User: The target is the phage gp6-like head-tail connector protein from Alistipes indistinctus.

Target sequence: MVTVARIETGDSKITIDEVKSYIHLIGNERDDELQVMLDAAIAAVEDYCNISLRPTTWKLSQDLATDNQKLFYPPVIEVVSINDYDGLQLQYKVLQDIVYIDTASSFICTYKTGEAEDANRYKAAVLAYTGLLFDGNDDNNSFNIVMSRYLPYRML

Starting nanobody, numbered sequentially: QVKLEESGGGLVQAGRSLRLSCAASEHFFLFKEMGWFRQAPGKERESVAVISYFDGSTSYADSVKGRFTISRDNAKKTLYLQMNSLKPEDTAVYYCAALSWGQLEYDSWGQGTQVTVSS

A model of the two together, with the target as the first chain:
């Protein structure tokens, strides 16, 4: 099967100070707690929309021999390497977010994504969801309300 | 690291019930999905029951539908599996697992709890 994991995640442009401004919070005593909620909200929006909101390095593992693979969480800005499970470097081409392998193989792909276009729309959803988490609204209805209100046309 | 700790396993007679619990060290909003998996000796680990954080929807293996119920308590950070009408075929190690946002496979696992159903 295919798996994907984050290897490295760069900084988001969405800051804890912006969250504090959005929710009208004064002081720094809850920064660590708020940062956890913000990071969760960013990841949730990234997953819901299949996009990246921050520079991220990914490791994708494809166990089935195949000659193409869609990469997740666009926009893909760089394919760093594709190797088979013996470590042999494979020959490939990239078109948008799809890699094409010259000879069908199982493989490990290391790639990088950047920040999605229209980041302001995604930012609004992140801020709104972070605010709901901070207020103690961490149920599935709260997630649904924010995503449907701010991201009604999610791109898959 | 998120810690998941199962409890409530044991030996039980066929036809009886058992309730498993899974205590998490972190809030459930970190996960897009949580579930119960099981592994019988000499068999591959299989999904038993899954609950989505997104809409609270649940999914069950065909072998347990109508007998098992997954639920969660977000305030207590606890996931449950109510297992009714147990059969000897349900004998396995049961694992609690969580799938973080931005992952495609479960990335947090408990140590497992043994459930043994005698006939």
């Amino acid at each position: 099967m295919v798996t994907v994991a984050r290897i490295e995640t760069g900084d988001s442009k969405i800051t804890i100070d912006e969250v504090k401004s959005y929710i009208h919070l004064i002081g720094n005593e809850r920064d660590d707690e708020l940062q956890v909620m913000l990071d969760a909200a960013i990841a949730a929006v990234e997953d819901y929309c299949n996009i990246s909101l921050r520079p991220t390095t990914w490791k994708l593992s494809q166990d089935l021999a195949t000659d193409n693979q869609k990469l997740f969480y666009p926009p893909v800005i760089e394919v760093v390497s594709i190797n088979d499970y013996d470590g042999l470097q494979l020959q490939y081409k990239v078109l948008q977010d799809i890699v094409y392998i010259d000879t069908a193989s199982s493989f490990i792909c290391t790639y990088k994504t950047g920040e999605a276009e229209d980041a302001n729309r995604y930012k609004a959803a992140v801020l709104a969801y972070t605010g709901l988490l901070f207020d103690g609204n961490d149920d599935n209805n709260s997630f649904n309300i924010v995503m449907s209100r701010y991201l009604p046309y999610r791109m898959l | 690291q998120v810690k998941l700790e199962e409890s409530g396993g044991g030996l039980v007679q066929a036809g009886r019930s058992l309730r498993l619990s899974c205590a998490a060290s972190e809030h459930f909003f970190l996960f897009k999905e949580m579930g119960w998996f099981r592994q019988a000796p000499g068999k591959e680990r299989e999904s038993v029951a899954v609950i989505s954080y997104f809409d609270g929807s649940t999914s069950y293996a065909d072998s347990v539908k109508g007998r098992f119920t997954i639920s969660r308590d977000n305030a207590k950070k606890t996931l449950y599996l109510q297992m009714n009408s147990l059969k000897p075929e349900d004998t396995a190690v049961y694992y609690c697992a969580a799938l973080s946002w931005g992952q495609l496979e479960y990335d947090s696992w408990g140590q497992g709890t043994q459930v043994t159903v005698s006939s």

Model: All structures here are modelled, so every binding effect is a prediction, not a measurement.

User: Is the binder edit G102W an upgrade over the starting design?

Model: No, it's a predicted downgrade. Gly102 in CDR3 hydrogen-bonds through its backbone to the target's Asp47. With tryptophan, the nanobody has no reliable placement, perhaps because the rigid rings are hard to fit here.

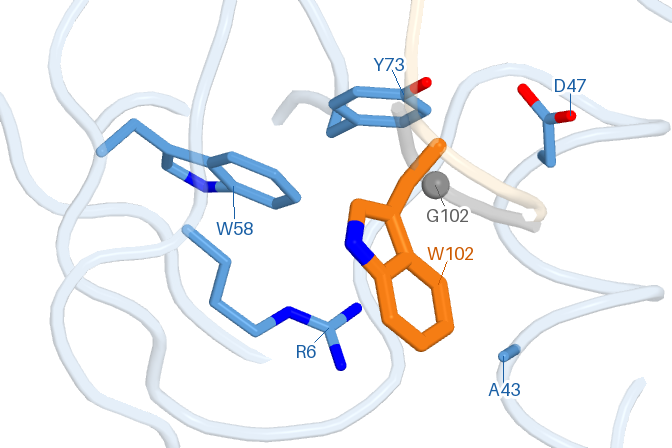
G102W near target Arg6, Asp47 and Trp58, with the old side chain gray, the new one orange and target residues blue. Dashes in these pictures mark polar contacts in a single prediction; the discussion ignores those that don't recur across predictions.

User: Any binding penalty from W101R?

Model: Yes, a large predicted penalty. Trp101 in CDR3 rests against the target's Ala43, Ala44, Asp47 and Phe143, and its backbone bonds to Arg6. Arginine leaves the pose uncertain. Despite the nearby acid, this patch seems to need a broad ring.

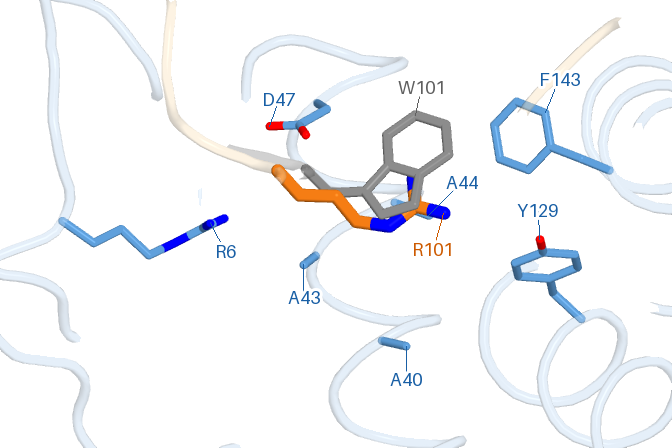
W101R near target Ala43, Ala44, Asp47 and Phe143.

User: Estimate whether F29E improves, impairs or maintains binding.

Model: It likely impairs it. Phe29 in CDR1 covers the target's Met37, Ala40, Leu133 and Asp138. Glutamate yields no dependable pose, plausibly because it brings negative charge to a greasy patch bordered by an acid.

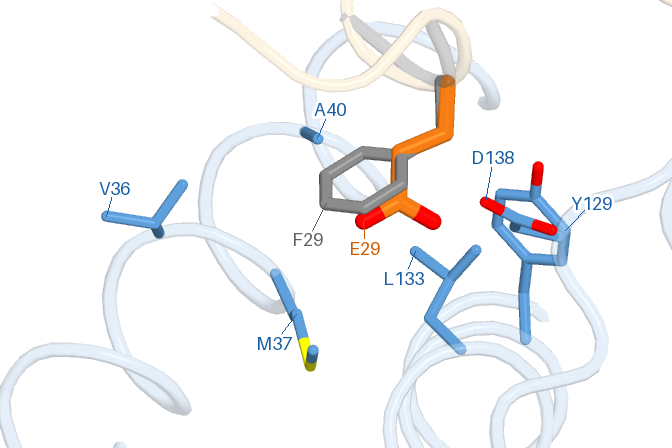
F29E, overlaid on the earlier pose, near target Met37, Ala40, Leu133 and Asp138.

User: How would F29K change the interaction?

Model: It is predicted to weaken it greatly, again without a settled pose. Since both charges fare badly, losing the ring's nonpolar packing probably matters more than the sign of the charge.

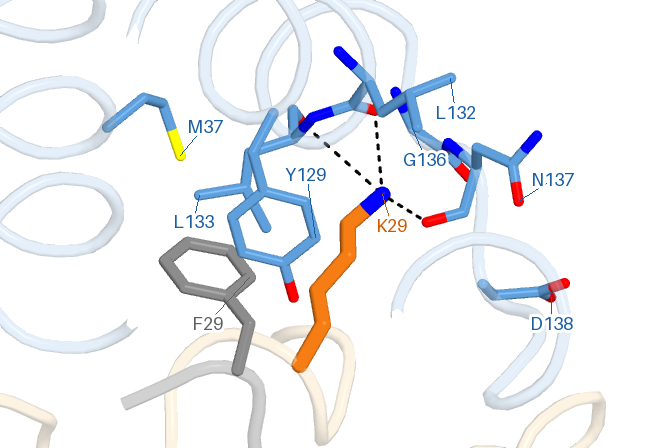
F29K near target Met37, Leu133 and Asp138.

User: Describe the binding consequence of G102Q.

Model: Improvement, predicted to be large. Gln102 keeps glycine's backbone bond to the target's Asp47, adds hydrogen bonds to Arg6 and Glu46, and lies against Ala43, Asp47, Trp58 and Tyr73. A flexible amide that both donates and accepts hydrogen bonds may suit these mixed charges better than tryptophan. This becomes the running best.

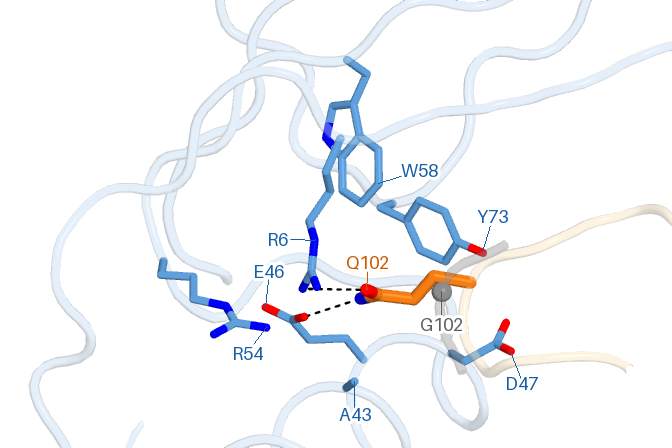
G102Q near target Arg6, Glu46, Asp47 and Tyr73.

User: Is F29L+D55F an upgrade over the running best?

Model: No, it's a steep predicted downgrade. Phe29 sits on the target's Val36, Met37, Ala40 and Leu133, while Asp55 in CDR2 touches Asn144. The variant has no trustworthy pose. Leucine may cover too little, or the new phenylalanine may suit its polar neighbour poorly; either edit could be responsible.

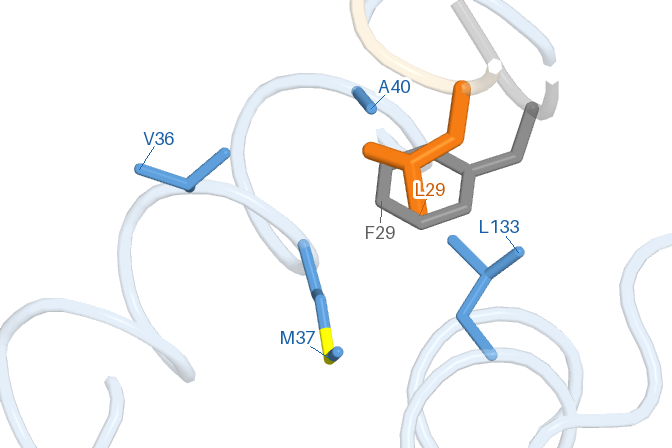
F29L near target Val36, Met37, Ala40 and Leu133.

User: Any binding penalty from Y53R?

Model: None; it's a predicted bonus. Tyr53 in CDR2 hydrogen-bonds to the target's Tyr129 and Asp138. Arginine keeps the Tyr129 bond, forms a salt bridge with Asp138, leans on Phe143 and bonds through its backbone to Asn144. The binder's framework Arg72 also reaches the backbone of Asp138. Charge pairing plausibly helps, and this is the new running best.

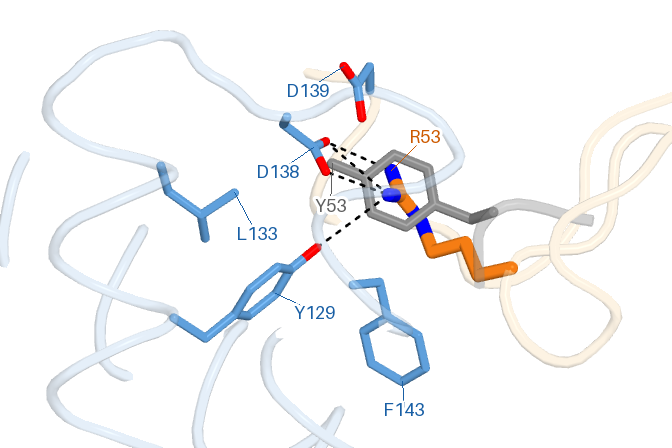
Y53R near target Tyr129, Asp138 and Phe143.

User: Estimate whether F29M+Q103Y improves, impairs or maintains binding.

Model: It likely impairs it severely. Methionine replaces the ring on the target's Met37 patch, and tyrosine replaces CDR3's Gln103, which only grazes the target's Val4, Ala5 and Tyr73. No convincing pose emerges. That fits a need for Phe29, though the tyrosine may share the blame.

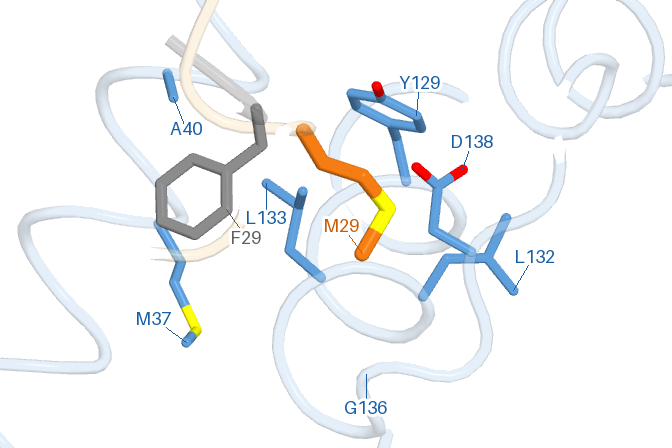
F29M near target Met37, Ala40 and Leu133.

User: How would E105I change the interaction?

Model: The prediction is a much weaker interaction. Glu105 in CDR3 touches the target's Met1, whereas isoleucine meets Ala5 and the whole pose shifts. New backbone bonds form with the target's Arg6, but Arg53 loses its salt bridge to Asp138 and Phe29 leaves Val36. The nonpolar side chain may favor a poorer overall placement.

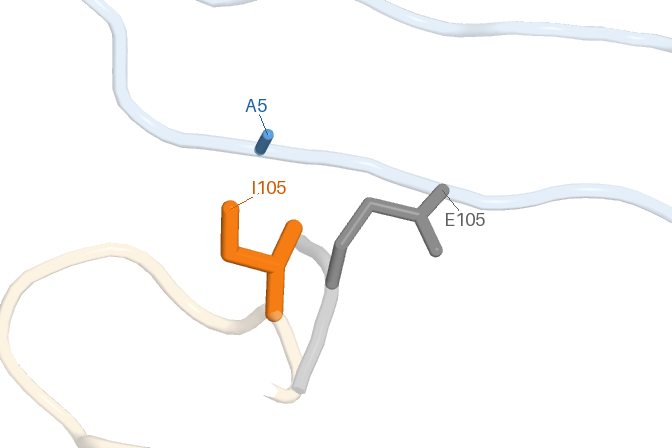
E105I near target Ala5, with the old binder overlaid on the new pose.

User: What is the binding consequence of F54W?

Model: None, as far as the predictions can tell. Phe54 in CDR2 contacts the target's Asp47, Tyr48, Phe143 and Arg154. Tryptophan keeps only Asp47 and Tyr48, while the binder's Ile51 and Gly56 pick up the target's Asn140. Gains and losses may cancel, and Phe54 stays.

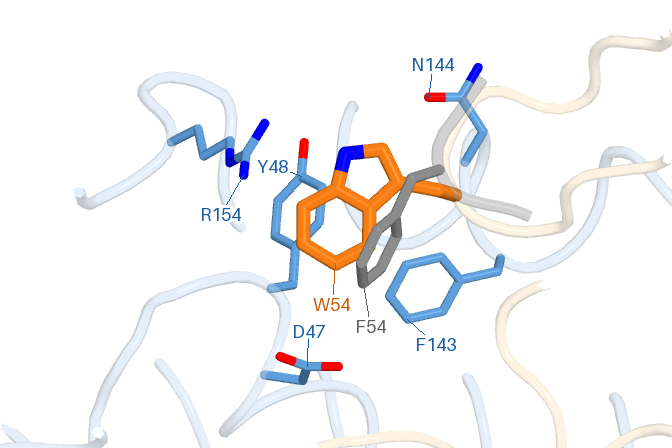
F54W near target Asp47, Tyr48, Phe143 and Arg154.

User: Is L30A an upgrade over the running best?

Model: No, it's a major predicted downgrade. Leu30 in CDR1 merely brushes the target's Val36 and Ala40, yet alanine leaves the pose unresolved. Such light contacts don't explain the drop; leucine may support the loop that presents Phe29.

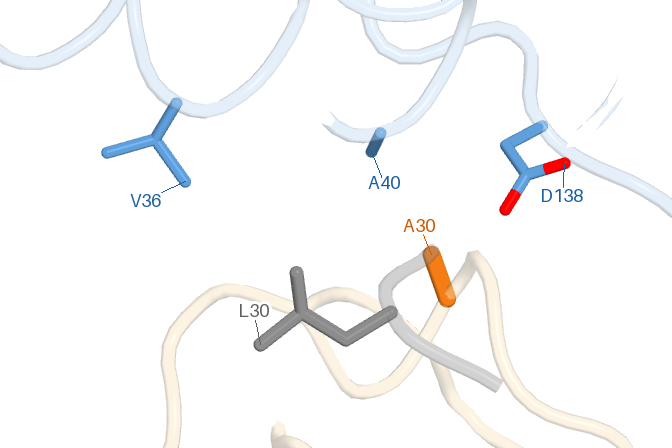
L30A, overlaid on the earlier pose, near target Val36 and Ala40.

User: Any binding penalty from W101F?

Model: Yes, a predicted penalty. Phenylalanine touches the same target residues as tryptophan: Ala43, Ala44, Asp47 and Phe143. An aromatic ring seems enough to hold the pose, but the smaller one probably fills the site less fully.

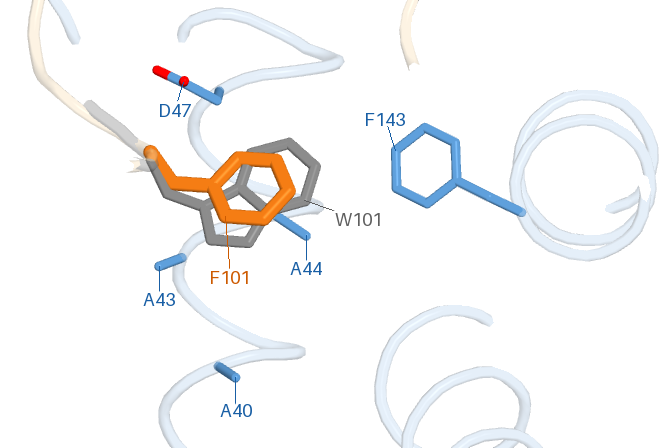
W101F near target Ala43, Ala44, Asp47 and Phe143.

User: Estimate whether L99Q+S100H improves, impairs or maintains binding.

Model: It likely improves it. Neither CDR3 position contacts the target steadily, before or after. In CDR2, Ile51, Ser52 and Gly56 gain contacts with the target's Asn140, while Arg53 gives up Tyr129, Phe143 and Asn144. The effect may be indirect, through loop shape, and neither edit can be credited alone. Both join the running best.

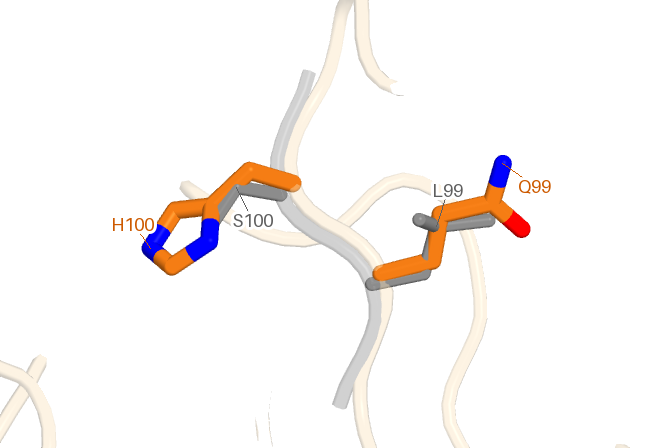
L99Q+S100H, with no target residue close enough to draw.

User: How would E105S change the interaction?

Model: It likely wouldn't change it. Serine keeps only a faint touch on the target's Met1, and the binder's Leu104 gains contact with Thr3. Glutamate's charge appears dispensable, which suggests the trouble with isoleucine lies in what it introduces. Glu105 stays.

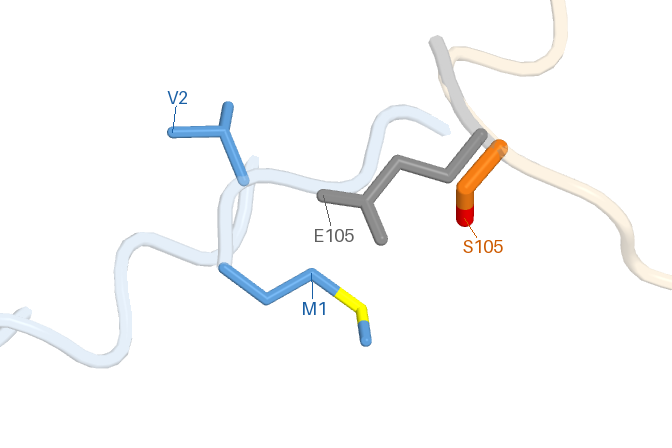
E105S near target Met1 and Val2.

User: A verdict on the binding consequence of W101G?

Model: Decline, predicted to be sharp. Glycine removes the side chain covering the target's Ala43, Ala44, Asp47 and Phe143, and no reliable pose remains. Lost packing, perhaps with a floppier loop, is the likely cause.

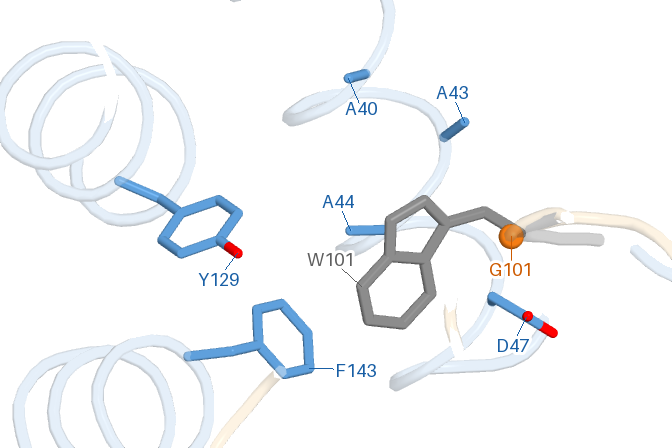
W101G, overlaid on the earlier pose, near target Ala43, Ala44, Asp47 and Phe143.

User: Is F29K+S57D an upgrade over the running best?

Model: No, it's a large predicted downgrade. Lys29 touches the target's Met37 and bonds to the backbone of Leu133, but abandons Val36 and Ala40. In CDR2, Asp57 loses serine's backbone bond to the target's Asn140, and Ile51, Gly56 and Arg72 also let go of that residue. F29K is harmful alone in the starting design, so the share due to S57D is unclear.

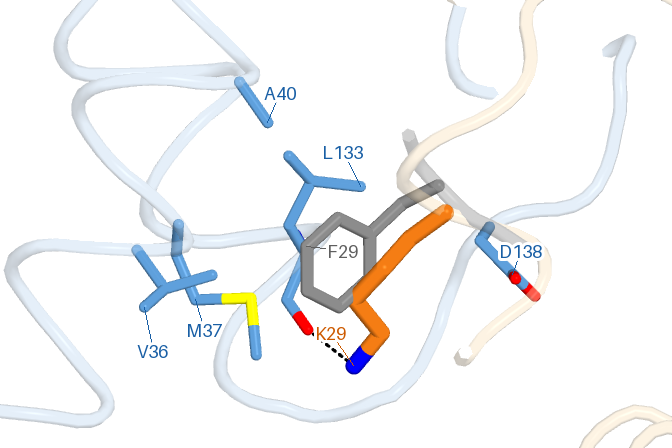
F29K near target Val36, Met37, Ala40 and Leu133.

User: Any binding penalty from Q102G+E105G?

Model: None is predicted, and no bonus either. Gly102 loses glutamine's packing and its bond to the target's Glu46, but bonds to Arg6 and Asp47 through its backbone. Gly105 trades the target's Met1 for a slight touch on Thr3. Given the earlier gain from G102Q, the contacts don't readily explain this tie; Gly105 or the intervening edits may compensate. The running best stands.

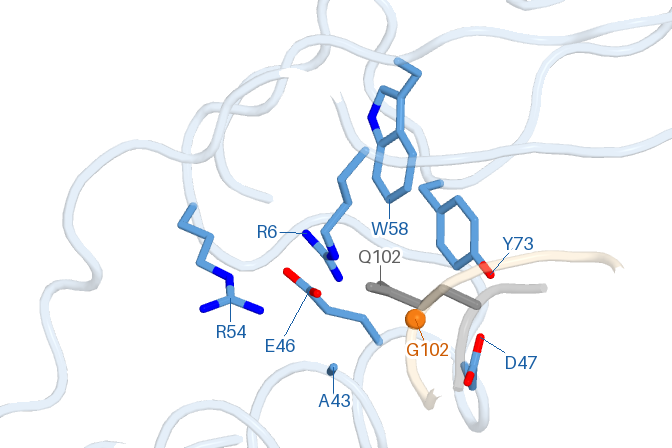
Q102G near target Arg6, Glu46, Asp47 and Tyr73.

User: Which design is best overall, and what does this target want?

Model: The best carries Y53R+L99Q+S100H+G102Q. It has a confidently modelled interface and is predicted to bind far better than the start.

Final sequence: QVKLEESGGGLVQAGRSLRLSCAASEHFFLFKEMGWFRQAPGKERESVAVISRFDGSTSYADSVKGRFTISRDNAKKTLYLQMNSLKPEDTAVYYCAAQHWQQLEYDSWGQGTQVTVSS

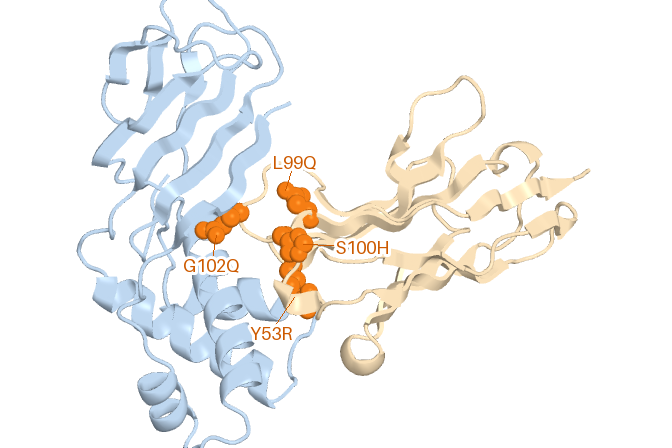
The final complex, with the target pale blue, the binder pale orange and side chains that differ from the start as orange spheres.

The predictions favor two aromatic anchors on the binder: Phe29 on the target's Val36, Met37, Ala40 and Leu133, and Trp101 on its Ala43, Ala44, Asp47 and Phe143. Around these, they favor Arg53 paired with the target's Asp138 and Gln102 bonded to its Arg6 and Glu46, although glycine at 102 does as well in one later combination. Gln99 and His100 are favored together, apparently indirectly.

In the final model, the binder's Lys32 also pairs with the target's Asp47, CDR2 gathers around Asn140, and Leu104 rests on Val2, Val4 and Phe72, though none of these contacts is tested in isolation. Binder position 54 accepts phenylalanine or tryptophan, and 105 accepts glutamate or serine. The predictions argue against charging or shrinking either anchor, trimming Leu30 to alanine, or placing tryptophan at 102 or isoleucine at 105.